Biochemist: The target is bacterial D-alanyl-D-alanine dipeptidase, and the binder is a small helical protein.
Target sequence: MFYKWDCSLTKIQKEGYGDVTMKDTDLVLLDRIAPSILIEMRYATVYNFAKRALYPSLCCFLRKKVADKLFSVQAQLNKQGLGLKVYDGYRPHSVQKQLWEICPDPRFVADPKKGSKHSRGAAVDLTLVDRSGQELPMPTPFDTFTPQAHRHCQNLPADVLENRALLERAMEEQGFLPLPTEWWHFDDEEWESYPLVDLSFEALCALSCSS
Starting binder sequence: MNEKIKELKKQIEFLYENIDKFSKEEIKKILAGILSLFRPIFEEVAKEYEESGNKEKLDLLLYLKAIYQVISLVSIMDSKEEKKEFLEEFKKLK

Folding the sequences together gives this model.
Amino acid sequence: MFYKWDCSLTKIQKEGYGDVTMKDTDLVLLDRIAPSILIEMRYATVYNFAKRALYPSLCCFLRKKVADKLFSVQAQLNKQGLGLKVYDGYRPHSVQKQLWEICPDPRFVADPKKGSKHSRGAAVDLTLVDRSGQELPMPTPFDTFTPQAHRHCQNLPADVLENRALLERAMEEQGFLPLPTEWWHFDDEEWESYPLVDLSFEALCALSCSS
Amino acid sequence: MNEKIKELKKQIEFLYENIDKFSKEEIKKILAGILSLFRPIFEEVAKEYEESGNKEKLDLLLYLKAIYQVISLVSIMDSKEEKKEFLEEFKKLK
Repeated sequence: MFYKWDCSLTKIQKEGYGDVTMKDTDLVLLDRIAPSILIEMRYATVYNFAKRALYPSLCCFLRKKVADKLFSVQAQLNKQGLGLKVYDGYRPHSVQKQLWEICPDPRFVADPKKGSKHSRGAAVDLTLVDRSGQELPMPTPFDTFTPQAHRHCQNLPADVLENRALLERAMEEQGFLPLPTEWWHFDDEEWESYPLVDLSFEALCALSCSS
Repeated sequence: MNEKIKELKKQIEFLYENIDKFSKEEIKKILAGILSLFRPIFEEVAKEYEESGNKEKLDLLLYLKAIYQVISLVSIMDSKEEKKEFLEEFKKLK
């Protein structure tokens, strides 16, 4: 039986957004910055590599500057009849610790002592979708840690190779860095400038509503 | 627009109410049909919001994104029980 979610997105929709000036370094709701980007928050479900729901809600948070870059990627992809679907964004540092407890293997999980770029609000896991919101074929499903997920893998169907390259190019053009071992993962190129954070989704939702 | 969103909601509710009667393959086809109905609604509202900045359009867009996540996650679930339990959350989005 999967984890019952707190529907914080519904609360945000009903209460609306406060009228606030957002700074580039603020952790913000992606939907507020790039409402046309689709999301499927896999860590709010059991459908991830850890097989555990680690988030209490389907909300996606990112540094505002990172979200602004994603808006630019989305705008460019829309000209081609494509769009983004985000699987993960900001990950509280305490959740990174839980992932490490589940799988203490640095090949798959960033060591909490160094931290994850997700916990800086400066990394995204994502894919391409067509106009219907269907995922384009990619080398593997999300969170599949096999050699096919590595960006240097060439033994793949031609359309899969084209889609991976298209996503990578679209992201790189807006200042994102591809992770060599995970076709879905990108870091903001300025990730080092953002500290690790452990704000809960509840705290971030409260700041978004009351601001 | 409201009539298109009402039809989308009816199709999701129909799936929820009748999911035990459908095979896995039938459920897959129904979900694909729901997504096909979703897309033009979402694109129109997204375009209207991008052009106007209208708060009511933003609220509608966010509602549609919540519906999308329900559809998208239900399609990857293994069992009818999981799908049905998750679709119960959709009823809370009214």
Structures and outcomes alike are computed, not measured: each change's effect is read from how well a structure prediction model rates the interface. The first mutant is Asp59Lys, on the binder's helix 3, which swaps a negative charge for a positive one. What happens?

Structural biologist: Asp59Lys is predicted to be neutral, so the starting design remains the running best. The binder's Asp59 only brushes the target's Gln13, and Lys59 does little more, coming near Gln13 and Gly16. Two helix 2 contacts also disappear: Phe38 on the target's Leu38, and the Arg39 hydrogen bond to the backbone of Arg131. A side chain at the rim, touching little in either form, probably has little to change.

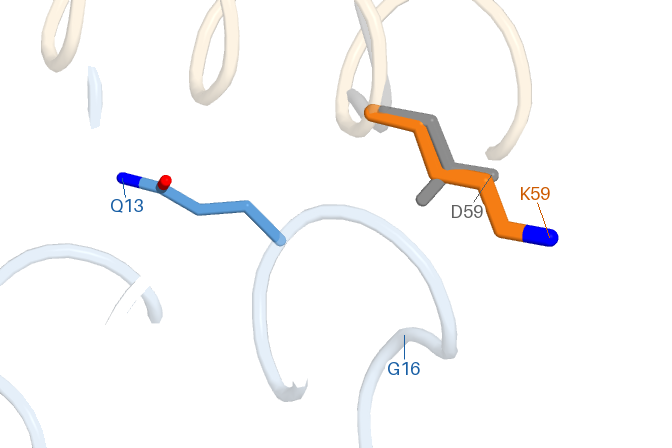
Asp59Lys, with the old side chain in gray, the new one in orange and the target's Gln13 and Gly16 in blue. Dashes in these pictures mark polar contacts in a single prediction; the text follows the consensus of the predictions, so the two can differ.

Biochemist: Next is Lys55Gln, near the start of helix 3. The side chain stays polar but loses its positive charge.

Structural biologist: The predicted effect is neutral again, and the change is not carried forward. In the starting design Lys55 merely grazes the target's Gly16; Gln55 lies close to Ile12 and Tyr17 without settling on either. Elsewhere, the backbone of the binder's Asp78 gains a hydrogen bond to Tyr47, and Leu93 reaches Trp5. In this pose Lys55 has no charged partner on the target, which may be why losing its charge costs nothing.

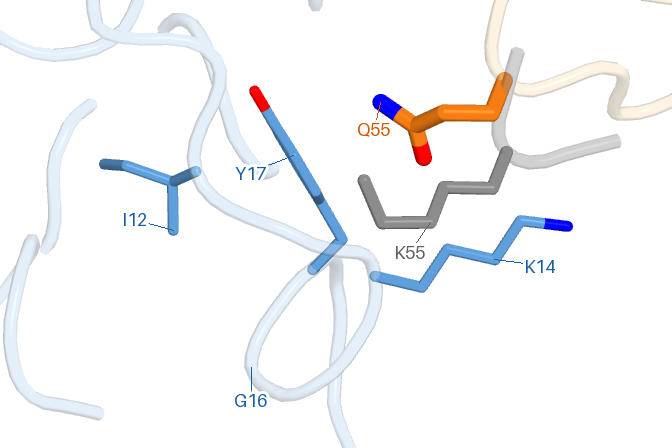
Lys55Gln, beside the target's Ile12, Lys14, Gly16 and Tyr17.

Biochemist: Now Leu61Lys, in the middle of helix 3: a greasy side chain becomes a long, charged one.

Structural biologist: This mutant is predicted to be deleterious, and the starting design stays in place. Leu61 rests against the target's Pro35. Lys61 gives that up for Ser36, with a hydrogen bond. The binder's Glu43, Leu62 and Lys65 pick up contacts, but Leu35, Phe38 and Arg39 lose theirs with Gln134, Leu38 and the backbone of Arg131. A likely reason is that a charged side chain suits the nonpolar surface of Pro35 less well than leucine does.

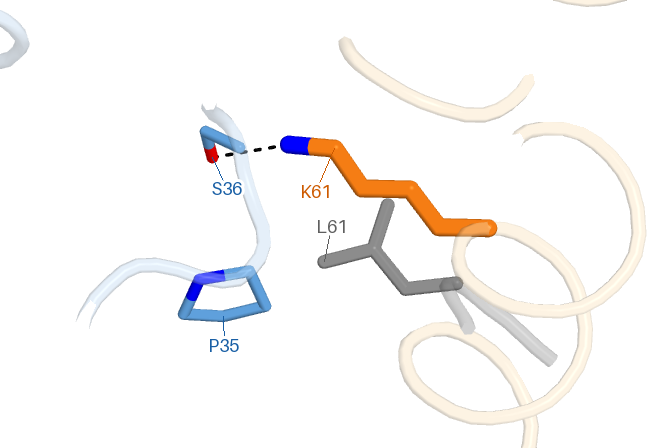
Leu61Lys, with the target's Pro35 and Ser36.

Biochemist: The next mutant is Tyr68Leu + Phe86Ile. Position 68 is further along helix 3 and position 86 is on helix 4; both lose an aromatic ring.

Structural biologist: The predicted effect is strongly negative, so neither change is kept. Tyr68 packs against the target's Leu38, Lys85 and Gly133, and hydrogen-bonds to Lys85 and to the backbone of Gly133. Leu68 keeps only Leu38. At position 86, contact moves from the target's Trp5 to Tyr3. Leucine cannot hydrogen-bond through its side chain, which probably hurts at position 68, but the pair doesn't show how the loss is divided.

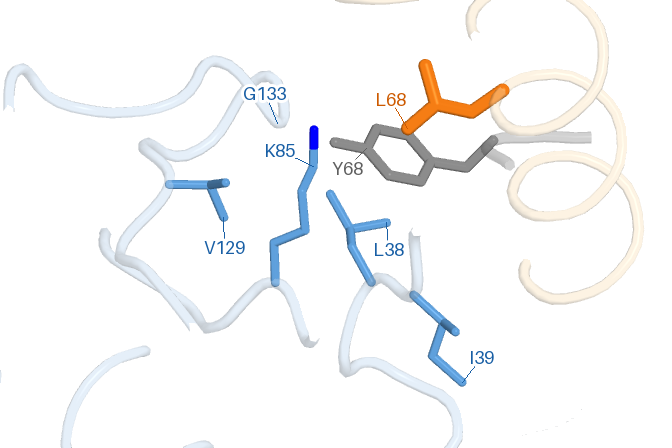
Tyr68Leu, with the target's Leu38, Ile39, Lys85, Val129 and Gly133.

Biochemist: What about Leu58Phe, toward the front of helix 3, where one greasy side chain replaces a smaller one?

Structural biologist: Leu58Phe is predicted to be beneficial and becomes the running best. Leu58 touches the target's Tyr17 and Pro35, whereas Phe58 packs on Gln13, Leu29, Asp31 and Arg32. The binder also shifts on the target: Ala46 now meets Ser36, Glu50 meets Pro35 and Leu93 meets Trp5, while Ile76 leaves Arg42. The larger aromatic side chain probably helps by covering more of the target, though the shift makes its own share hard to judge.

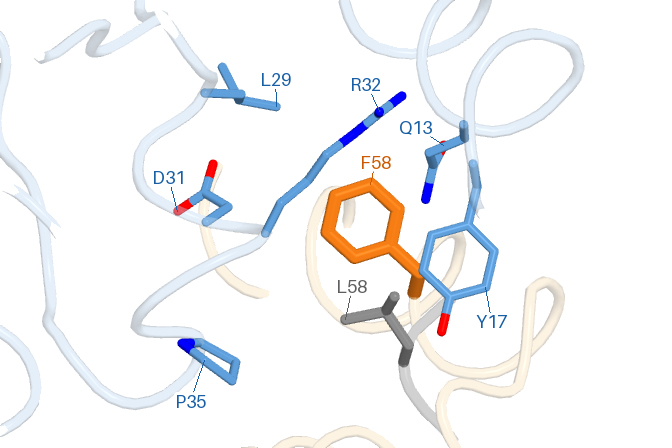
Leu58Phe, with the target's Gln13, Tyr17, Leu29, Asp31, Arg32 and Pro35.

Biochemist: On that Phe58 background comes Ala32Thr + Arg39Trp, both on helix 2. One adds a small polar group; the other trades a positive charge for a bulky aromatic.

Structural biologist: Together they are predicted to be deleterious, and the running best is unchanged. On paper the contacts look richer. Thr32 gains a hydrogen bond to the target's Gln134, and Trp39 keeps Arg39's hydrogen bond to the backbone of Arg131 and its packing on Arg131 and Ser132, while adding Leu38 and Gly133. The contacts therefore don't explain the drop, and nothing here says which change causes it.

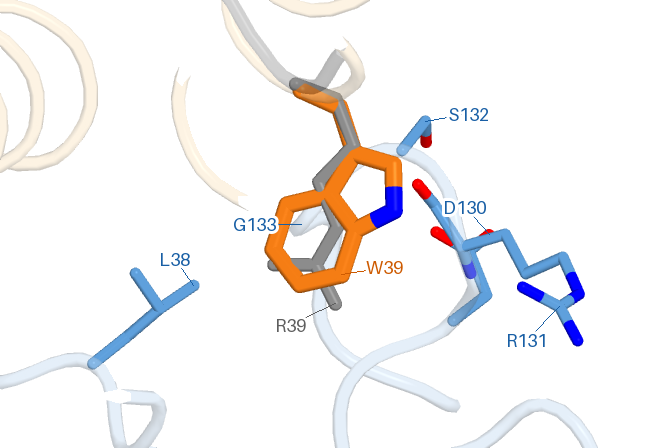
Arg39Trp, with the target's Leu38, Asp130, Arg131, Ser132 and Gly133.

Biochemist: Then Asp59Tyr + Leu62Asn on helix 3, an acid to an aromatic and a greasy residue to a polar one.

Structural biologist: A negative effect is predicted, so both are dropped. In the running best, Asp59 hydrogen-bonds to the target's Gln13, and Leu62 packs on Leu9 and Asp31. Tyr59 sits on Lys14 instead, and Asn62 touches only Gln13. The binder's Glu82 also loses Tyr47. The interface seems thinner around position 62, which may contribute, but the two changes can't be separated.

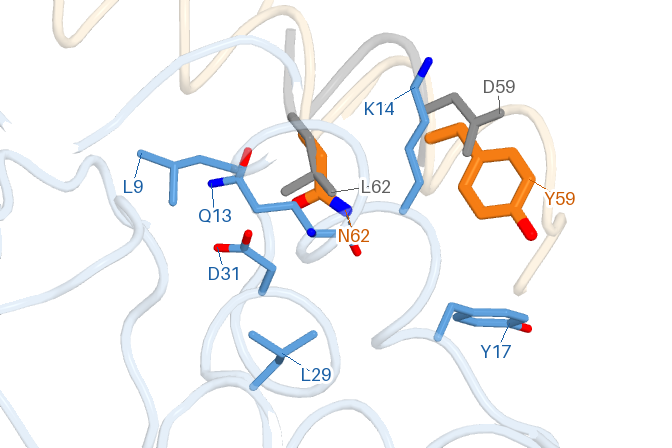
Asp59Tyr + Leu62Asn, with the target's Leu9, Gln13, Lys14, Tyr17, Leu29 and Asp31.

Biochemist: Ala46Trp + Phe90Met is next. Position 46 is on helix 2 and gains a great deal of bulk; position 90 is on helix 4.

Structural biologist: The model predicts a deleterious result, and Ala46 and Phe90 stay. Trp46 packs on the same target residues as Ala46, Pro35 and Ser36. Position 90 has no steady target contact in either form. The pose shifts, however, and the binder's Tyr49 and Glu50 both come off Pro35, while Ile76 regains Arg42. Perhaps the bulk of tryptophan pushes its neighbors away, although Phe90Met may also play a part.

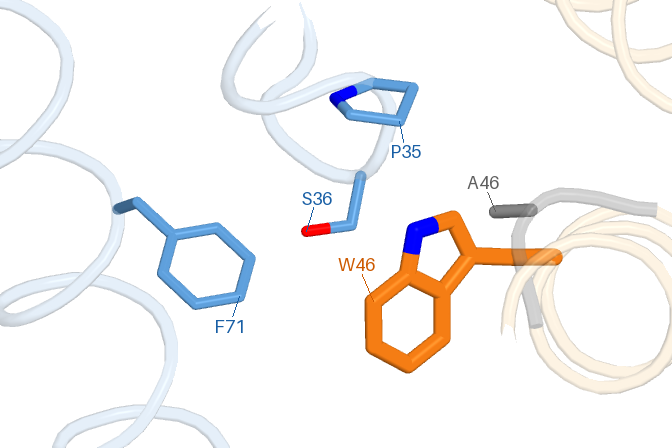
Ala46Trp, with the target's Pro35, Ser36 and Phe71.

Biochemist: How does Gln69Val + Ile76Tyr fare? Both are on helix 3; one loses a polar side chain and the other gains a polar aromatic.

Structural biologist: Overall it is predicted to be neutral, so the running best stands. Gln69 packs on the target's Ile39, Glu40 and Leu58 and hydrogen-bonds to the backbone of Met41 and Leu58. Val69 has no such hydrogen bonds and touches Trp5 and Leu58. Tyr76 swaps Tyr47 for Arg42, with hydrogen bonds to Arg42 and Glu135. One change's gains may offset the other's losses, but the pair cannot prove it.

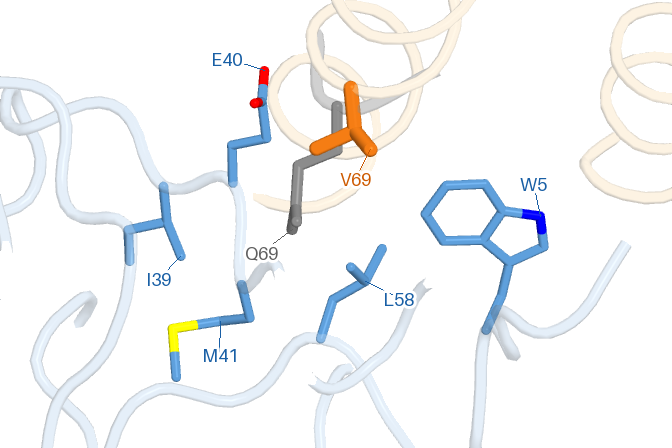
Gln69Val, with the target's Trp5, Ile39, Glu40, Met41 and Leu58.

Biochemist: Asp59Lys returns, now on the Phe58 background and joined by Leu62Thr: Asp59Lys + Leu62Thr.

Structural biologist: The pair is predicted to be beneficial, and both changes join Phe58 in the running best. Lys59 leaves Gln13 and packs on the target's Lys14 and Glu15. Thr62 gives up Leu9 but keeps Asp31, and adds packing on Gln13 and a hydrogen bond to its backbone. Nearby, the binder's Tyr49 now hydrogen-bonds to Tyr17, as Lys55 does to that residue's backbone; Leu93 loses Trp5. A positive charge beside Glu15 is a plausible help, but Asp59Lys alone was neutral in the starting design, so the credit stays shared.

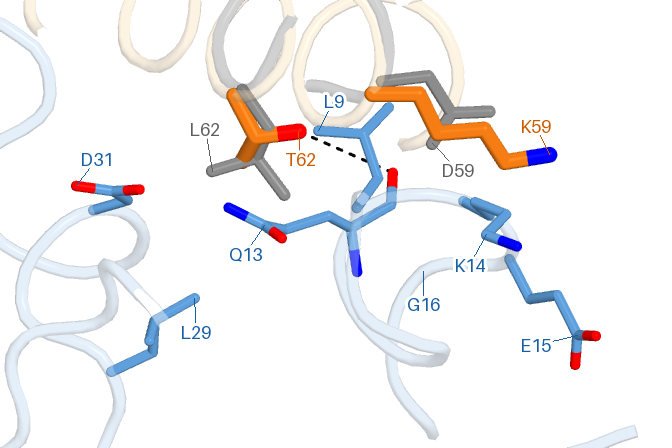
Asp59Lys + Leu62Thr, with the target's Leu9, Gln13, Lys14, Glu15, Gly16, Leu29 and Asp31.

Biochemist: Glu50Gln + Phe86Ile follows. The first removes a negative charge at the end of helix 2; the second has appeared before, beside Tyr68Leu.

Structural biologist: This mutant, too, has a positive predicted effect, and both changes are carried forward. Gln50 keeps Glu50's contact with the target's Pro35 and adds Phe71. Ile86 moves from Trp5 to Tyr47, while the binder's Glu89 takes up Trp5. Losing a charge next to nonpolar Pro35 and Phe71 may help, though the two changes are not tested apart.

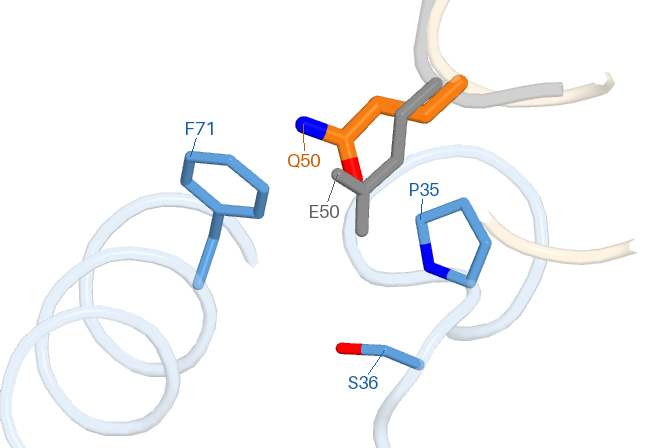
Glu50Gln, with the target's Pro35, Ser36 and Phe71.

Biochemist: Two familiar helix 3 positions are now changed together: Lys55Gln + Tyr68Phe. The second removes only a hydroxyl group.

Structural biologist: It is predicted to be deleterious, and the running best holds. Lys55 now has more to lose than it had at the start: a salt bridge with the target's Asp19, and packing and a backbone hydrogen bond at Tyr17. Gln55 only packs on Gln13. Phe68 still packs on Leu38 and Lys85, but Tyr68's hydrogen bonds to Lys85 and the backbone of Gly133 are gone. Either loss of polar contacts could be responsible.

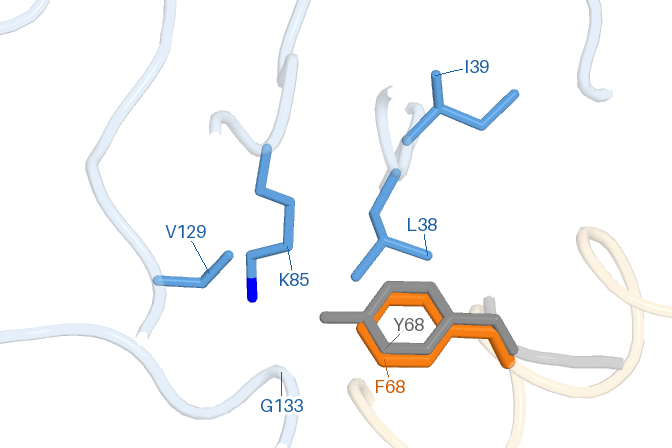
Tyr68Phe, with the target's Leu38, Ile39, Lys85, Val129 and Gly133.

Biochemist: Next, Ala66Tyr + Glu89Phe puts a large aromatic on helix 3 and another on helix 4.

Structural biologist: The prediction is negative, so Ala66 and Glu89 remain. Tyr66 packs on the target's Leu9 and Leu58, where Ala66 barely reached Leu9. Phe89 keeps Trp5 but loses Asp6 and Cys7, and the binder's Leu73 and Ile86 both lose Tyr47. Lys65 makes new contacts with Ala34 and Pro35. With gains and losses this mixed, the contacts give no clear reason.

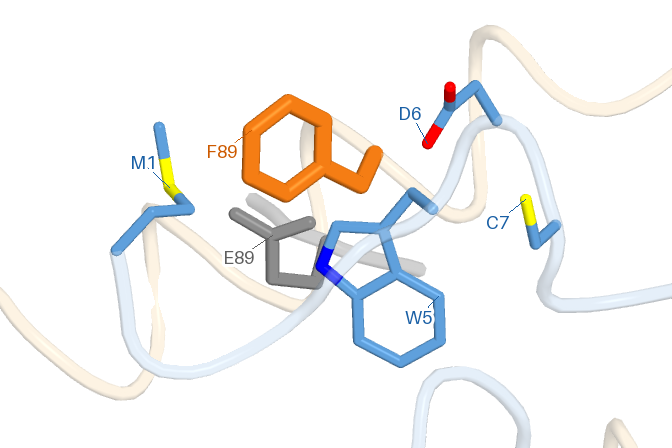
Glu89Phe, with the target's Met1, Trp5, Asp6 and Cys7.

Biochemist: Arg39Gln + Leu61His revisits helix 2 and helix 3, with a neutral polar residue at 39 and a polar ring at 61.

Structural biologist: Again the predicted effect is deleterious, and neither change is adopted. Gln39 retains only Ser132, losing both the packing on the target's Arg131 and the hydrogen bond to its backbone. His61 keeps Pro35, hydrogen-bonds to its backbone and adds Asp31. The binder's Tyr49 loses Tyr17 and Arg32, and Gln50 loses Phe71. The shorter side chain at 39 probably reaches less of the target, but His61 may share the blame.

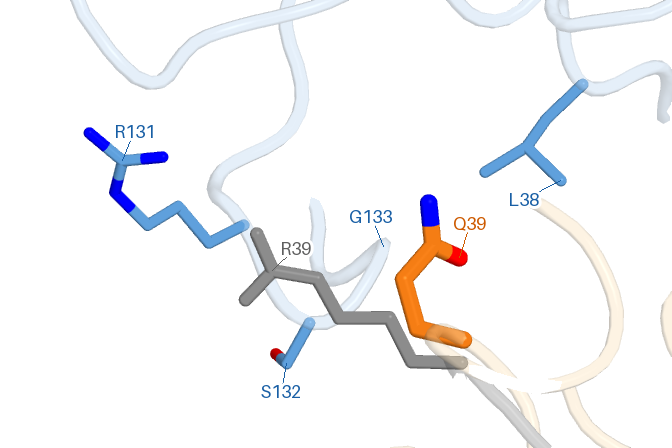
Arg39Gln, with the target's Leu38, Arg131, Ser132 and Gly133.

Biochemist: Tyr68Asp now changes position 68 by itself, from an aromatic to a small acid.

Structural biologist: Strongly deleterious is the prediction, and Tyr68 stays. The model can no longer place the binder with confidence, so there are no new contacts to read. What goes missing is Tyr68's packing on the target's Leu38, Lys85 and Gly133, along with its hydrogen bonds. A short, charged side chain probably can't replace an aromatic one against Leu38. Here, at least, the loss belongs to position 68 alone.

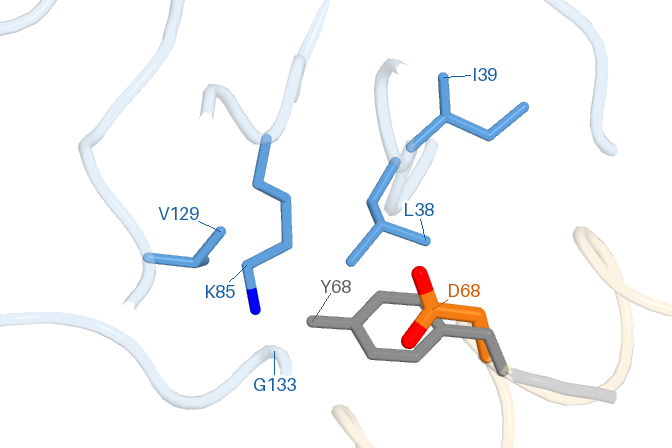
Tyr68Asp laid onto the earlier design's pose, with the target's Leu38, Ile39, Lys85, Val129 and Gly133.

Biochemist: And Arg39Lys + Ala46Phe, on helix 2? Position 39 keeps its positive charge, and position 46 gains an aromatic ring.

Structural biologist: A large negative effect is predicted, and the running best is untouched. No reliable placement emerges, so contacts can't explain the result. Keeping the charge at 39 isn't enough to rescue this pair, but Phe46 could equally be the cause, since its bulk replaces a small alanine beside the target's Pro35 and Ser36.

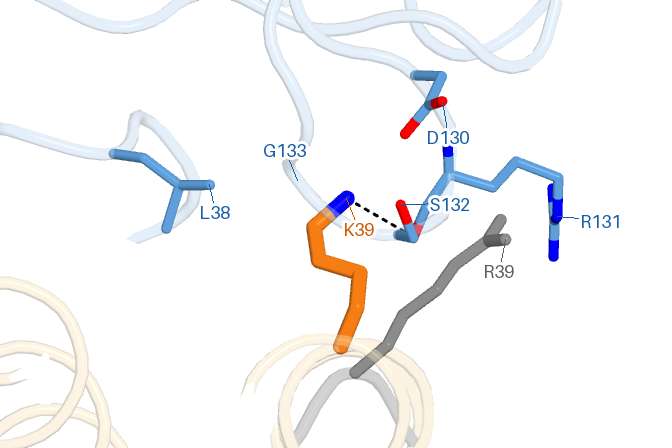
Arg39Lys, with the target's Leu38, Asp130, Arg131, Ser132 and Gly133.

Biochemist: So which design finishes best, and what does it carry?

Structural biologist: The best is the one with Leu58Phe, Asp59Lys, Leu62Thr, Glu50Gln and Phe86Ile, predicted to be far better than the start.
Final binder sequence: MNEKIKELKKQIEFLYENIDKFSKEEIKKILAGILSLFRPIFEEVAKEYQESGNKEKFKLLTYLKAIYQVISLVSIMDSKEEKKEILEEFKKLK

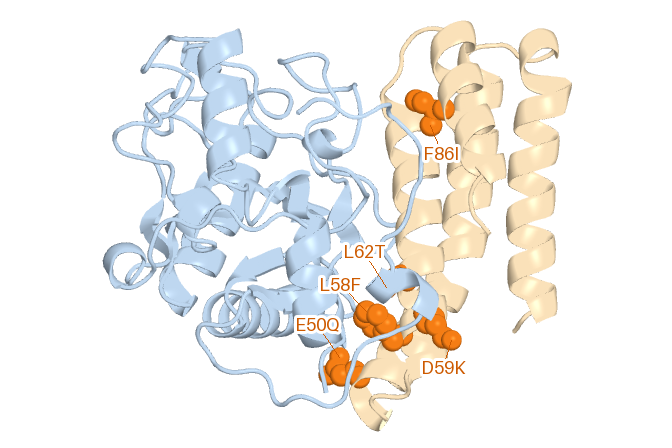
The whole final complex, with the target in pale blue, the binder in pale orange and the side chains that differ from the start as orange spheres.

Biochemist: What does this target want from a binder?

Structural biologist: The predictions favor a helix 3 that carries most of the interface. Its clearest need is tyrosine at 68, an aromatic that can also hydrogen-bond, facing the target's Leu38, Lys85 and Gly133: aspartate alone is badly harmful there, and leucine and phenylalanine appear only in losing pairs. Phenylalanine is favored at 58, and leucine at 61 against Pro35, where lysine alone does worse. Lys65, never varied, pairs with Asp31. Lys55 seems to matter only once it reaches Asp19. Lys59 and Thr62 are favored together, as are Gln50 and Ile86.

On helix 2, keep Arg39 by the target's Arg131 and Ser132 and small Ala46 by Pro35 and Ser36; every replacement tried at either fares worse, though always alongside another change. Avoid charge against Pro35, be wary of added bulk at 46, and don't judge by contact count alone: Arg39Trp came with more contacts and still lost. Whether any of these designs really binds remains unknown.